# Fitting a minibinder to a strand edge and a charged helix

This site on a UspA domain-containing protein poses a mixed chemical problem. An exposed strand offers backbone hydrogen bonds, while the helix beside it mingles small nonpolar residues with glutamates and arginines. A binder has to cover the nonpolar surface without leaving charged groups cut off from water and unpaired.

Target sequence: MSSPVLIAIDASPACTALLDLARRYCRPELHRLHVLLAIDSTFAVHDHPAPYTRGELEEYPAACDEQQLAERAVGEAVRALREAGFGDCTGSLVAGGPVEVIVGKARELNVELIVMGHRHLSRLGRLLDPSVSGKVIDQVGCPVLVGATHLA

Starting minibinder, 92 residues: MRDRKRPGEKIPAVLARAEDGRLLQEQIYLLDERNRTVGKETDFFDVDYKGPVRFVVRDAQGRVALRSPAEVTNELEIEAQQRALLAEYMAR

Backbone model:
């Protein structure tokens, strides 16, 4: 009888700290964890359910690489949490804005808790949303555990 | 924006299953009213499985077909096989 918990990561290297926070406050016998990564919709291939064509790979190579790296990041995070004892941990990679994706997945899974960072960064550390947690809090009906990131 | 949980709606997907039928990974394609892909989601259920993977293609009508097993040892290899199989299916 596990309670669902959403772990909303970004693609930055700092997501390790967020996974540590989840492990600190969640218990494997009580919580079922779901790792979620929102990826920019410009990296999702667009007009039909097919792999990138050769032309798309030649024209938009960064988009193809970014999606592959994001899929690896989610898989590695899920694997790390499963190795830490959360054997039913699952994950999702979803194209869209981070707030929309996080709120949507939280509703879909009917989560009792969201664990997330204050900001949302890209894989290379670019700031994608400076206040993602505040926007999520305004739209969900469950507690939100926010990992603080100090810049000083 | 589309309600993925409406009754009767079918969403094309490629499913990767373990030999015992357990779902490993699912790649879902979100369609608009003209059946154009407007979104994509990859769901990960089991990242530690090392055995043969069975791929199932589900079309927009919910019909499914099994594909030949392949050995796939990580999520990126599963994703690549799902993309290849879906491309072959959609080309028919």
């Amino acid at each position: 009888m596990s309670s669902p918990v959403l772990i909303a990561i970004d693609a930055s290297p700092a997501c390790t700290a967020l996974l540590d926070l989840a492990r600190r406050y969640c218990r494997p016998e009580l919580h079922r964890l779901h790792v979620l990564l929102a990826i920019d919709s410009t990296f999702a291939v667009h007009d039909h359910p097919a792999p990138y064509t050769r032309g798309e790979l030649e024209e938009y190579p960064a988009a193809c690489d970014e999606q592959q790296l994001a899929e690896r990041a989610v898989g590695e995070a899920v694997r790390a949490l499963r190795e830490a004892g959360f054997g039913d941990c699952t994950g999702s990679l979803v194209a869209g804005g981070p707030v929309e994706v996080i709120v949507g997945k939280a509703r879909e899974l009917n989560v009792e808790l969201i664990v997330m960072g204050h900001r949302h960064l890209s894989r290379l550390g670019r700031l994608l949303d400076p206040s993602v947690s505040g926007k999520v809090i305004d739209q969900v009906g469950c507690p939100v555990l926010v990992g603080a990131t100090h810049l000083a | 924006m589309r309600d993925r949980k409406r009754p009767g709606e079918k969403i094309p997907a490629v499913l990767a299953r373990a030999e015992d039928g357990r779902l490993l990974q699912e790649q879902i394609y979100l369609l608009d009213e003209r059946n154009r892909t407007v979104g994509k989601e990859t769901d990960f259920f089991d990242v530690d499985y090392k055995g043969p993977v069975r791929f199932v293609v589900r079309d927009a009508q919910g019909r499914v077909a099994l594909r030949s097993p392949a050995e796939v040892t990580n999520e990126l290899e599963i994703e690549a096989q799902q993309r290849a199989l879906l491309a072959e299916y959609m080309a028919r």

All structures and effects on binding here are computed estimates, untested by experiment.

In the starting model, the binder's third strand pairs with target Gly91, Leu93 and Ala95. The following loop meets target Arg79 and Arg82, and the binder's helix lies against the target's. Each trial makes two replacements in the binder and is compared with the reference, the best design so far, initially the starting one.

## The paired strand and its flanks

Trial 1 changes Thr42 to Phe and Ala84 to Gln. Predicted affinity is lower than the reference's. Thr42 pairs its backbone with target Leu93, while Ala84 in the helix only grazes target Pro51. A bulky ring might crowd the paired strands, but the variant cannot be placed reliably, so its contacts are unknown.

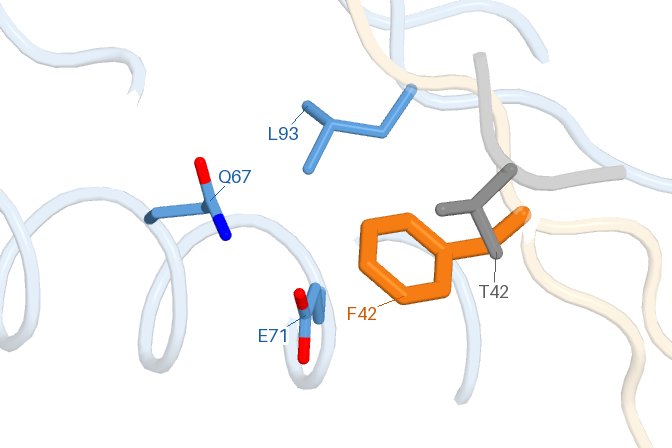
Thr42 to Phe near target Gln67, Glu71 and Leu93, with the old side chain gray, the new one orange and target residues blue. These views use one predicted model apiece and draw its polar contacts as dashes; the discussion ignores those that don't recur across predictions.

Trial 2, Tyr29 to Lys with Asp46 to Thr, is predicted to disfavor complex formation. Tyr29, on the second strand, has no lasting target contact, whereas the loop residue Asp46 forms a salt bridge with target Arg82. No dependable pose emerges, but neutral threonine cannot preserve that charge pair, which may contribute.

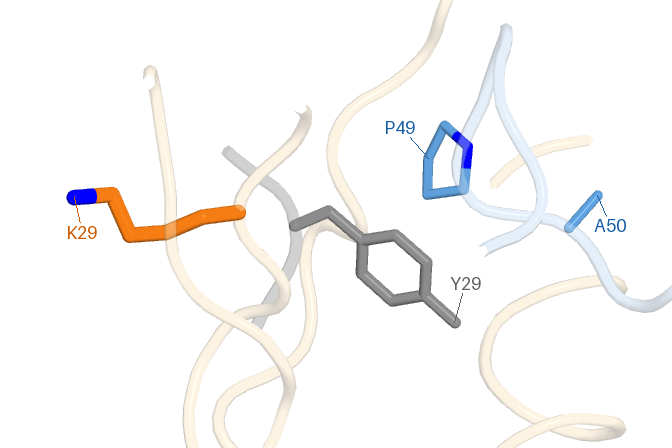
Tyr29 to Lys, overlaid on the reference pose, with target Pro49 and Ala50.

Trial 3 takes Lys5 to His and Phe44 to Ser, and computed affinity decreases. Lys5 sits in a loop without a steady partner. Phe44 bonds to the backbone of target Gly91 and rests against that residue, Glu71 and Val74. Serine would probably leave this patch uncovered, although the variant's placement is uncertain.

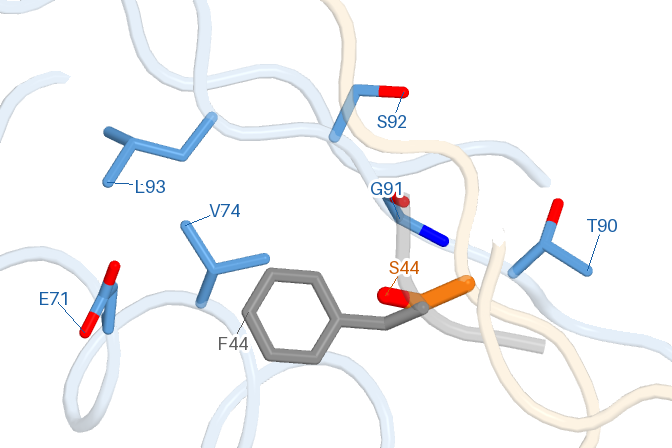
Phe44 to Ser, overlaid on the reference pose, with target Glu71, Val74 and Gly91.

Trial 4, Arg36 to Leu with Glu75 to Tyr, is expected to underperform the reference. The loop residue Arg36 makes no consistent contact, while Glu75 in the helix covers target Gly75 and pairs with target Arg79. Tyrosine gives up that salt bridge, and the model is too uncertain to show what its ring offers instead.

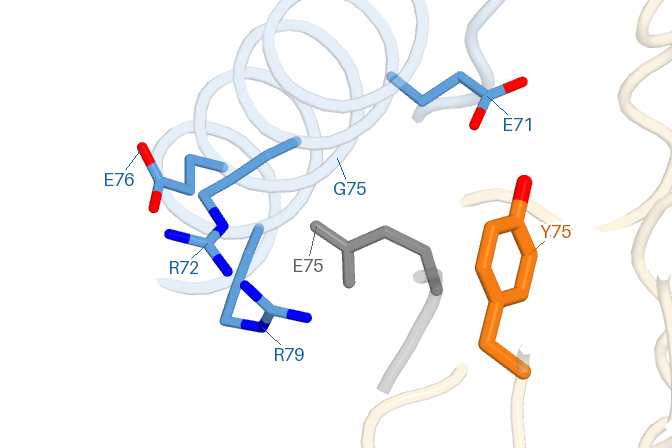
Glu75 to Tyr, overlaid on the reference pose, with target Arg72, Gly75 and Arg79.

Trial 5 changes Glu41 to Tyr and Val47 to Met. Modeled affinity is lower. Glu41, on the paired strand, touches target Val94 and forms a salt bridge with target Lys105. Val47 in the loop nestles against target Val78 and Arg79. Either the lost charge or the longer side chain could be responsible, and no trustworthy pose settles which.

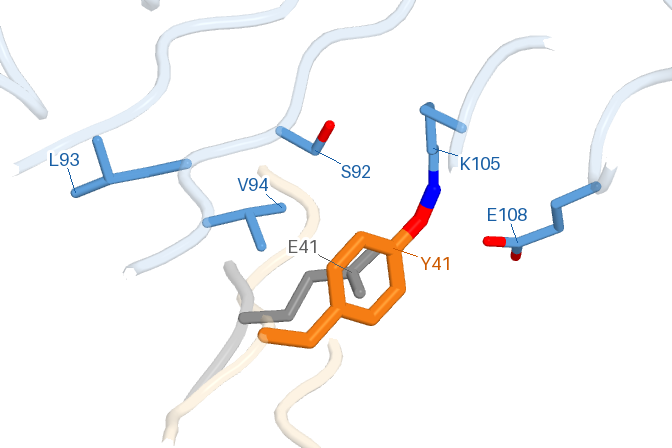
Glu41 to Tyr beside target Val94, Lys105 and Glu108.

Trial 6, Asp43 to Tyr with Phe45 to His, seems in the calculations to disfavor association. Asp43 on the strand hydrogen-bonds to target Ser92, and the backbone of Phe45 to target Arg82. Tyrosine may be too large to reproduce aspartate's short polar link, though the new contacts remain unresolved.

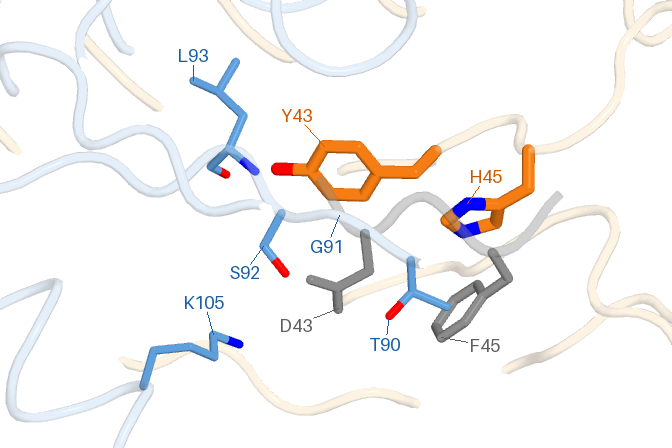
Asp43 to Tyr and Phe45 to His, overlaid on the reference pose, with target Thr90, Ser92 and Lys105.

Trial 7 takes Glu79 to Ala and Met90 to Gln, both in the helix, and predicted affinity decreases. Glu79 lies against the like-charged target Glu71, while Met90 has no stable contact. Removing a repulsion might be expected to help, so the old contacts do not explain this result, and the variant finds no convincing pose.

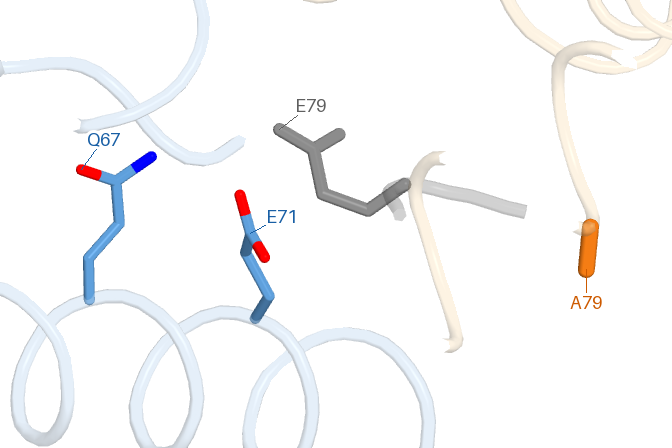
Glu79 to Ala, overlaid on the reference pose, with target Gln67 and Glu71.

Trial 8, Arg4 to His with Tyr29 to Met, underperforms in the model. From its loop, Arg4 forms a salt bridge with target Glu108, despite the nearby positive charge of target Lys105. Shorter, mostly neutral histidine is unlikely to keep that bridge. With the complex poorly defined, an effect of Met29 on the binder's fold is also possible.

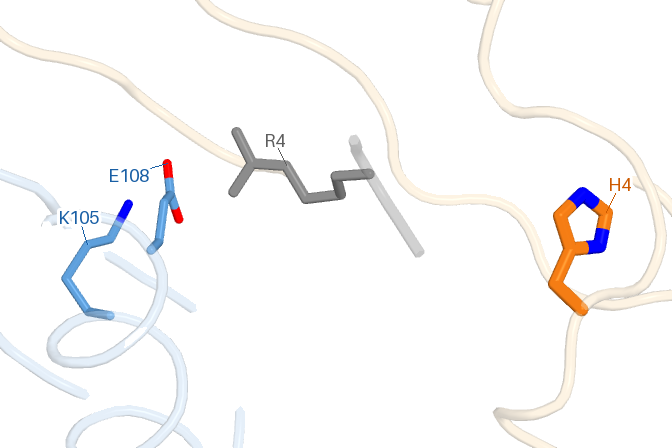
Arg4 to His, overlaid on the reference pose, with target Lys105 and Glu108.

Trial 9 changes Lys5 to Tyr and Phe44 to His. Expected affinity is lower, with no reliable placement. Histidine keeps a ring but, like serine, is more polar than phenylalanine and may suit target Val74 poorly. Both trials at position 44 also replace Lys5, so neither isolates the cause.

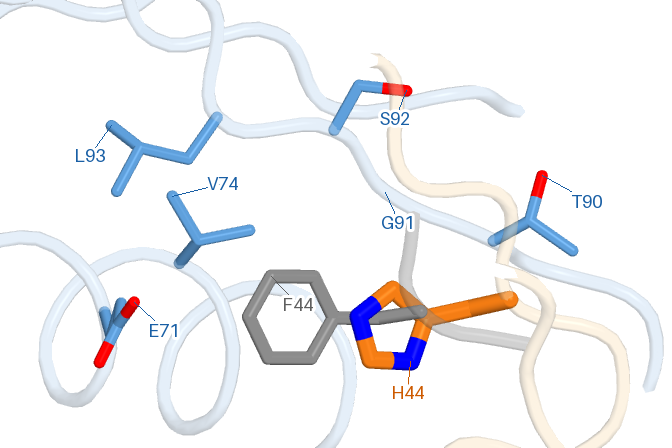
Phe44 to His, overlaid on the reference pose, with target Glu71, Val74 and Gly91.

Trial 10, Arg36 to Phe with Asp46 to Ala, is predicted to disfavor the complex and leaves its geometry uncertain. Of the old residues, only Asp46 engages the target steadily. Alanine, like threonine, offers target Arg82 no negative charge, suggesting that this salt bridge matters. The starting design remains the reference.

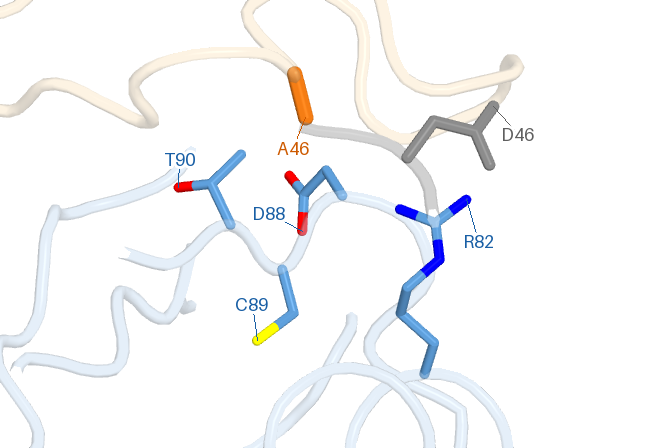
Asp46 to Ala, overlaid on the reference pose, with target Arg82 and Thr90.

## Along the binder's helix

Trial 11 takes Tyr29 to Val and Glu75 to Phe. Predicted affinity increases greatly, and this variant becomes the reference. Neither residue at position 29 holds a target contact. Where glutamate touched target Gly75 and paired with Arg79, phenylalanine spreads across target Arg72, Gly75, Glu76 and Arg79. Elsewhere, binder Arg4 parts from target Lys105 and Glu108, and binder Phe45 loses its hydrogen bond to target Arg82.

Glycine leaves a hollow on a helix, which a ring can fill while leaning on neighboring side chains. Tyrosine could do likewise, so trial 4 may reflect a poorly accommodated hydroxyl or the accompanying Arg36 to Leu.

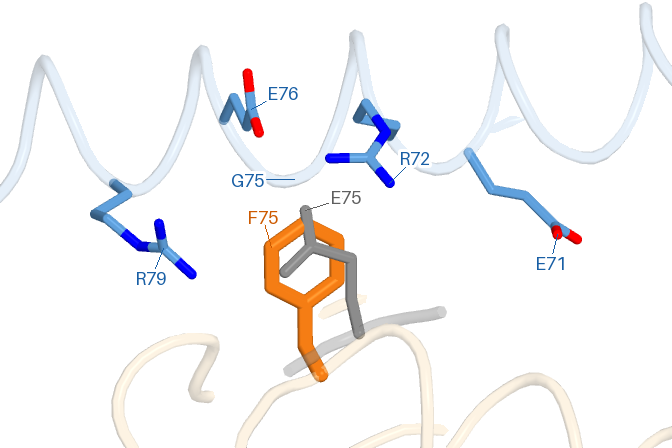
Glu75 to Phe among target Arg72, Gly75, Glu76 and Arg79.

Trial 12, Met1 to Leu with Glu79 to Ser, is computed to outperform the reference, and both replacements are carried forward. Leu1 brushes target Glu108, where methionine had no lasting contact. Ser79 only skims target Glu71, which now hydrogen-bonds to binder Gln27 instead of Thr42 and touches binder Leu76. Relief of repulsion may help, but alanine also removed the charge in trial 7. Serine's polarity, the partner replacements or the changed reference could account for the difference.

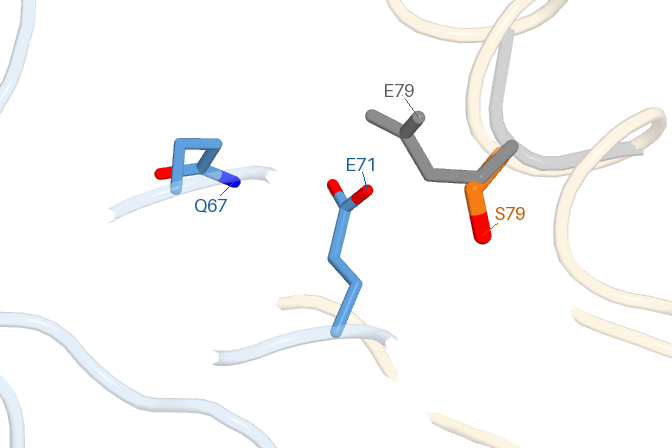
Glu79 to Ser beside target Gln67 and Glu71.

Trial 13 changes Val29 to Tyr and Leu86 to Phe. Predicted affinity is higher, making this the reference. Neither old residue engaged the target consistently. Now Tyr29 lightly touches target Asp47, Phe86 in the helix grazes target Pro49, and binder Arg4 gains a hydrogen bond to the backbone of target Ala95. The rings may extend the rim of the interface, though such faint contacts explain little. Tyrosine's return also suggests that Val29 was not the main source of the gain in trial 11.

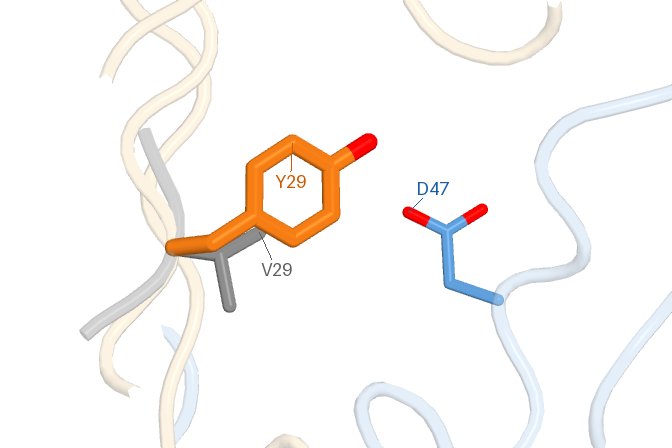
Val29 to Tyr near target Asp47.

## Around target Ala95 and Pro49

Trial 14, Arg4 to Pro with Ala87 to Val, is predicted to disfavor complex formation strongly and is not kept. In the reference, Arg4 bonds to target Ala95 and lies against target Glu100, forming a salt bridge. Proline keeps none of this. In the helix, Ala87 skims target Pro49 and Ala50, whereas valine grazes only Pro49. The binder shifts, and its Asp43 loses the bond to target Ser92. Either the missing arginine or the added bulk could drive that movement.

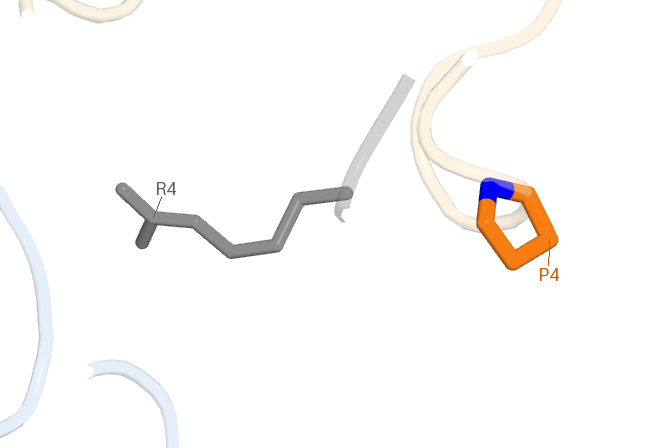
Arg4 to Pro, with the old binder overlaid on the new pose and no target residue near enough to draw.

Trial 15 takes Glu41 to Asp and Ala87 to Gly. Computed affinity decreases sharply, so the reference stands. Asp41 still touches target Val94 and gains a bond to the backbone of target Ala95, but the salt bridge with target Lys105 is gone. Gly87 loses alanine's light contacts. Binder Arg4, Lys40 and Asp43 also lose their respective bonds to target Glu100, Ala95 and Ser92. The shorter acid may strain the strand pairing, while glycine may loosen the helix.

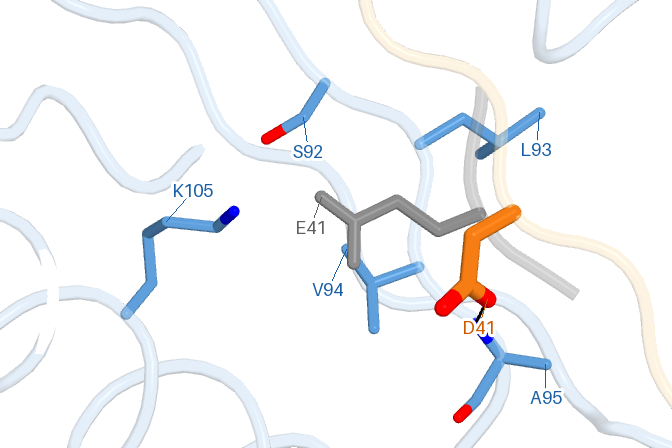
Glu41 to Asp beside target Val94, Ala95 and Lys105.

## The interface as a whole

The best design comes from trial 13 and is predicted to bind far better than the start. It carries Met1 to Leu, Glu75 to Phe, Glu79 to Ser and Leu86 to Phe.

Final sequence: LRDRKRPGEKIPAVLARAEDGRLLQEQIYLLDERNRTVGKETDFFDVDYKGPVRFVVRDAQGRVALRSPAEVTNFLEISAQQRALFAEYMAR

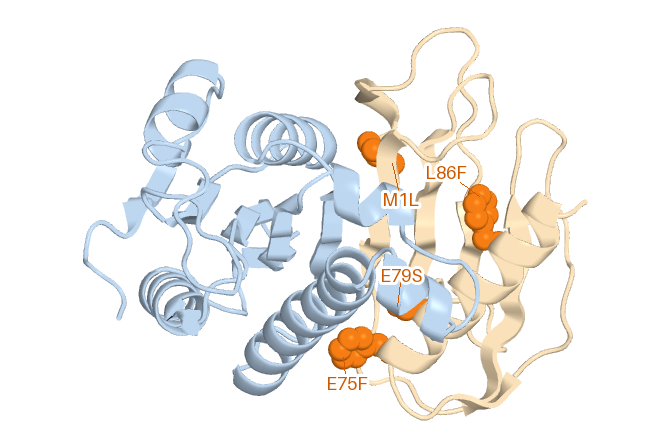
The final complex, with the target pale blue, the binder pale orange and side chains that differ from the start as orange spheres.

The predictions favor a binder whose positions 40, 42 and 44 pair with the target's strand, with phenylalanine at 44 over target Val74 and at 75 over target Gly75. Binder Val47 and Leu76 add nonpolar contact. Around these, the favored charges complement the target's: glutamate at 41 for Lys105, aspartates at 46 and 48 for the Arg79 and Arg82 patch, and arginines at 4 and 83 for Glu100 and Glu71. Binder Asp43 supplies a hydrogen bond, and a small, neutral serine suits position 79 in this setting.

Because replacements come in pairs, individual effects remain inferences. With that limit, the predictions argue against polar residues at 44, bulky rings at 41 to 43, a shorter acid at 41, losing the charge at 4 or 46, and exchanging Ala87 for valine or glycine.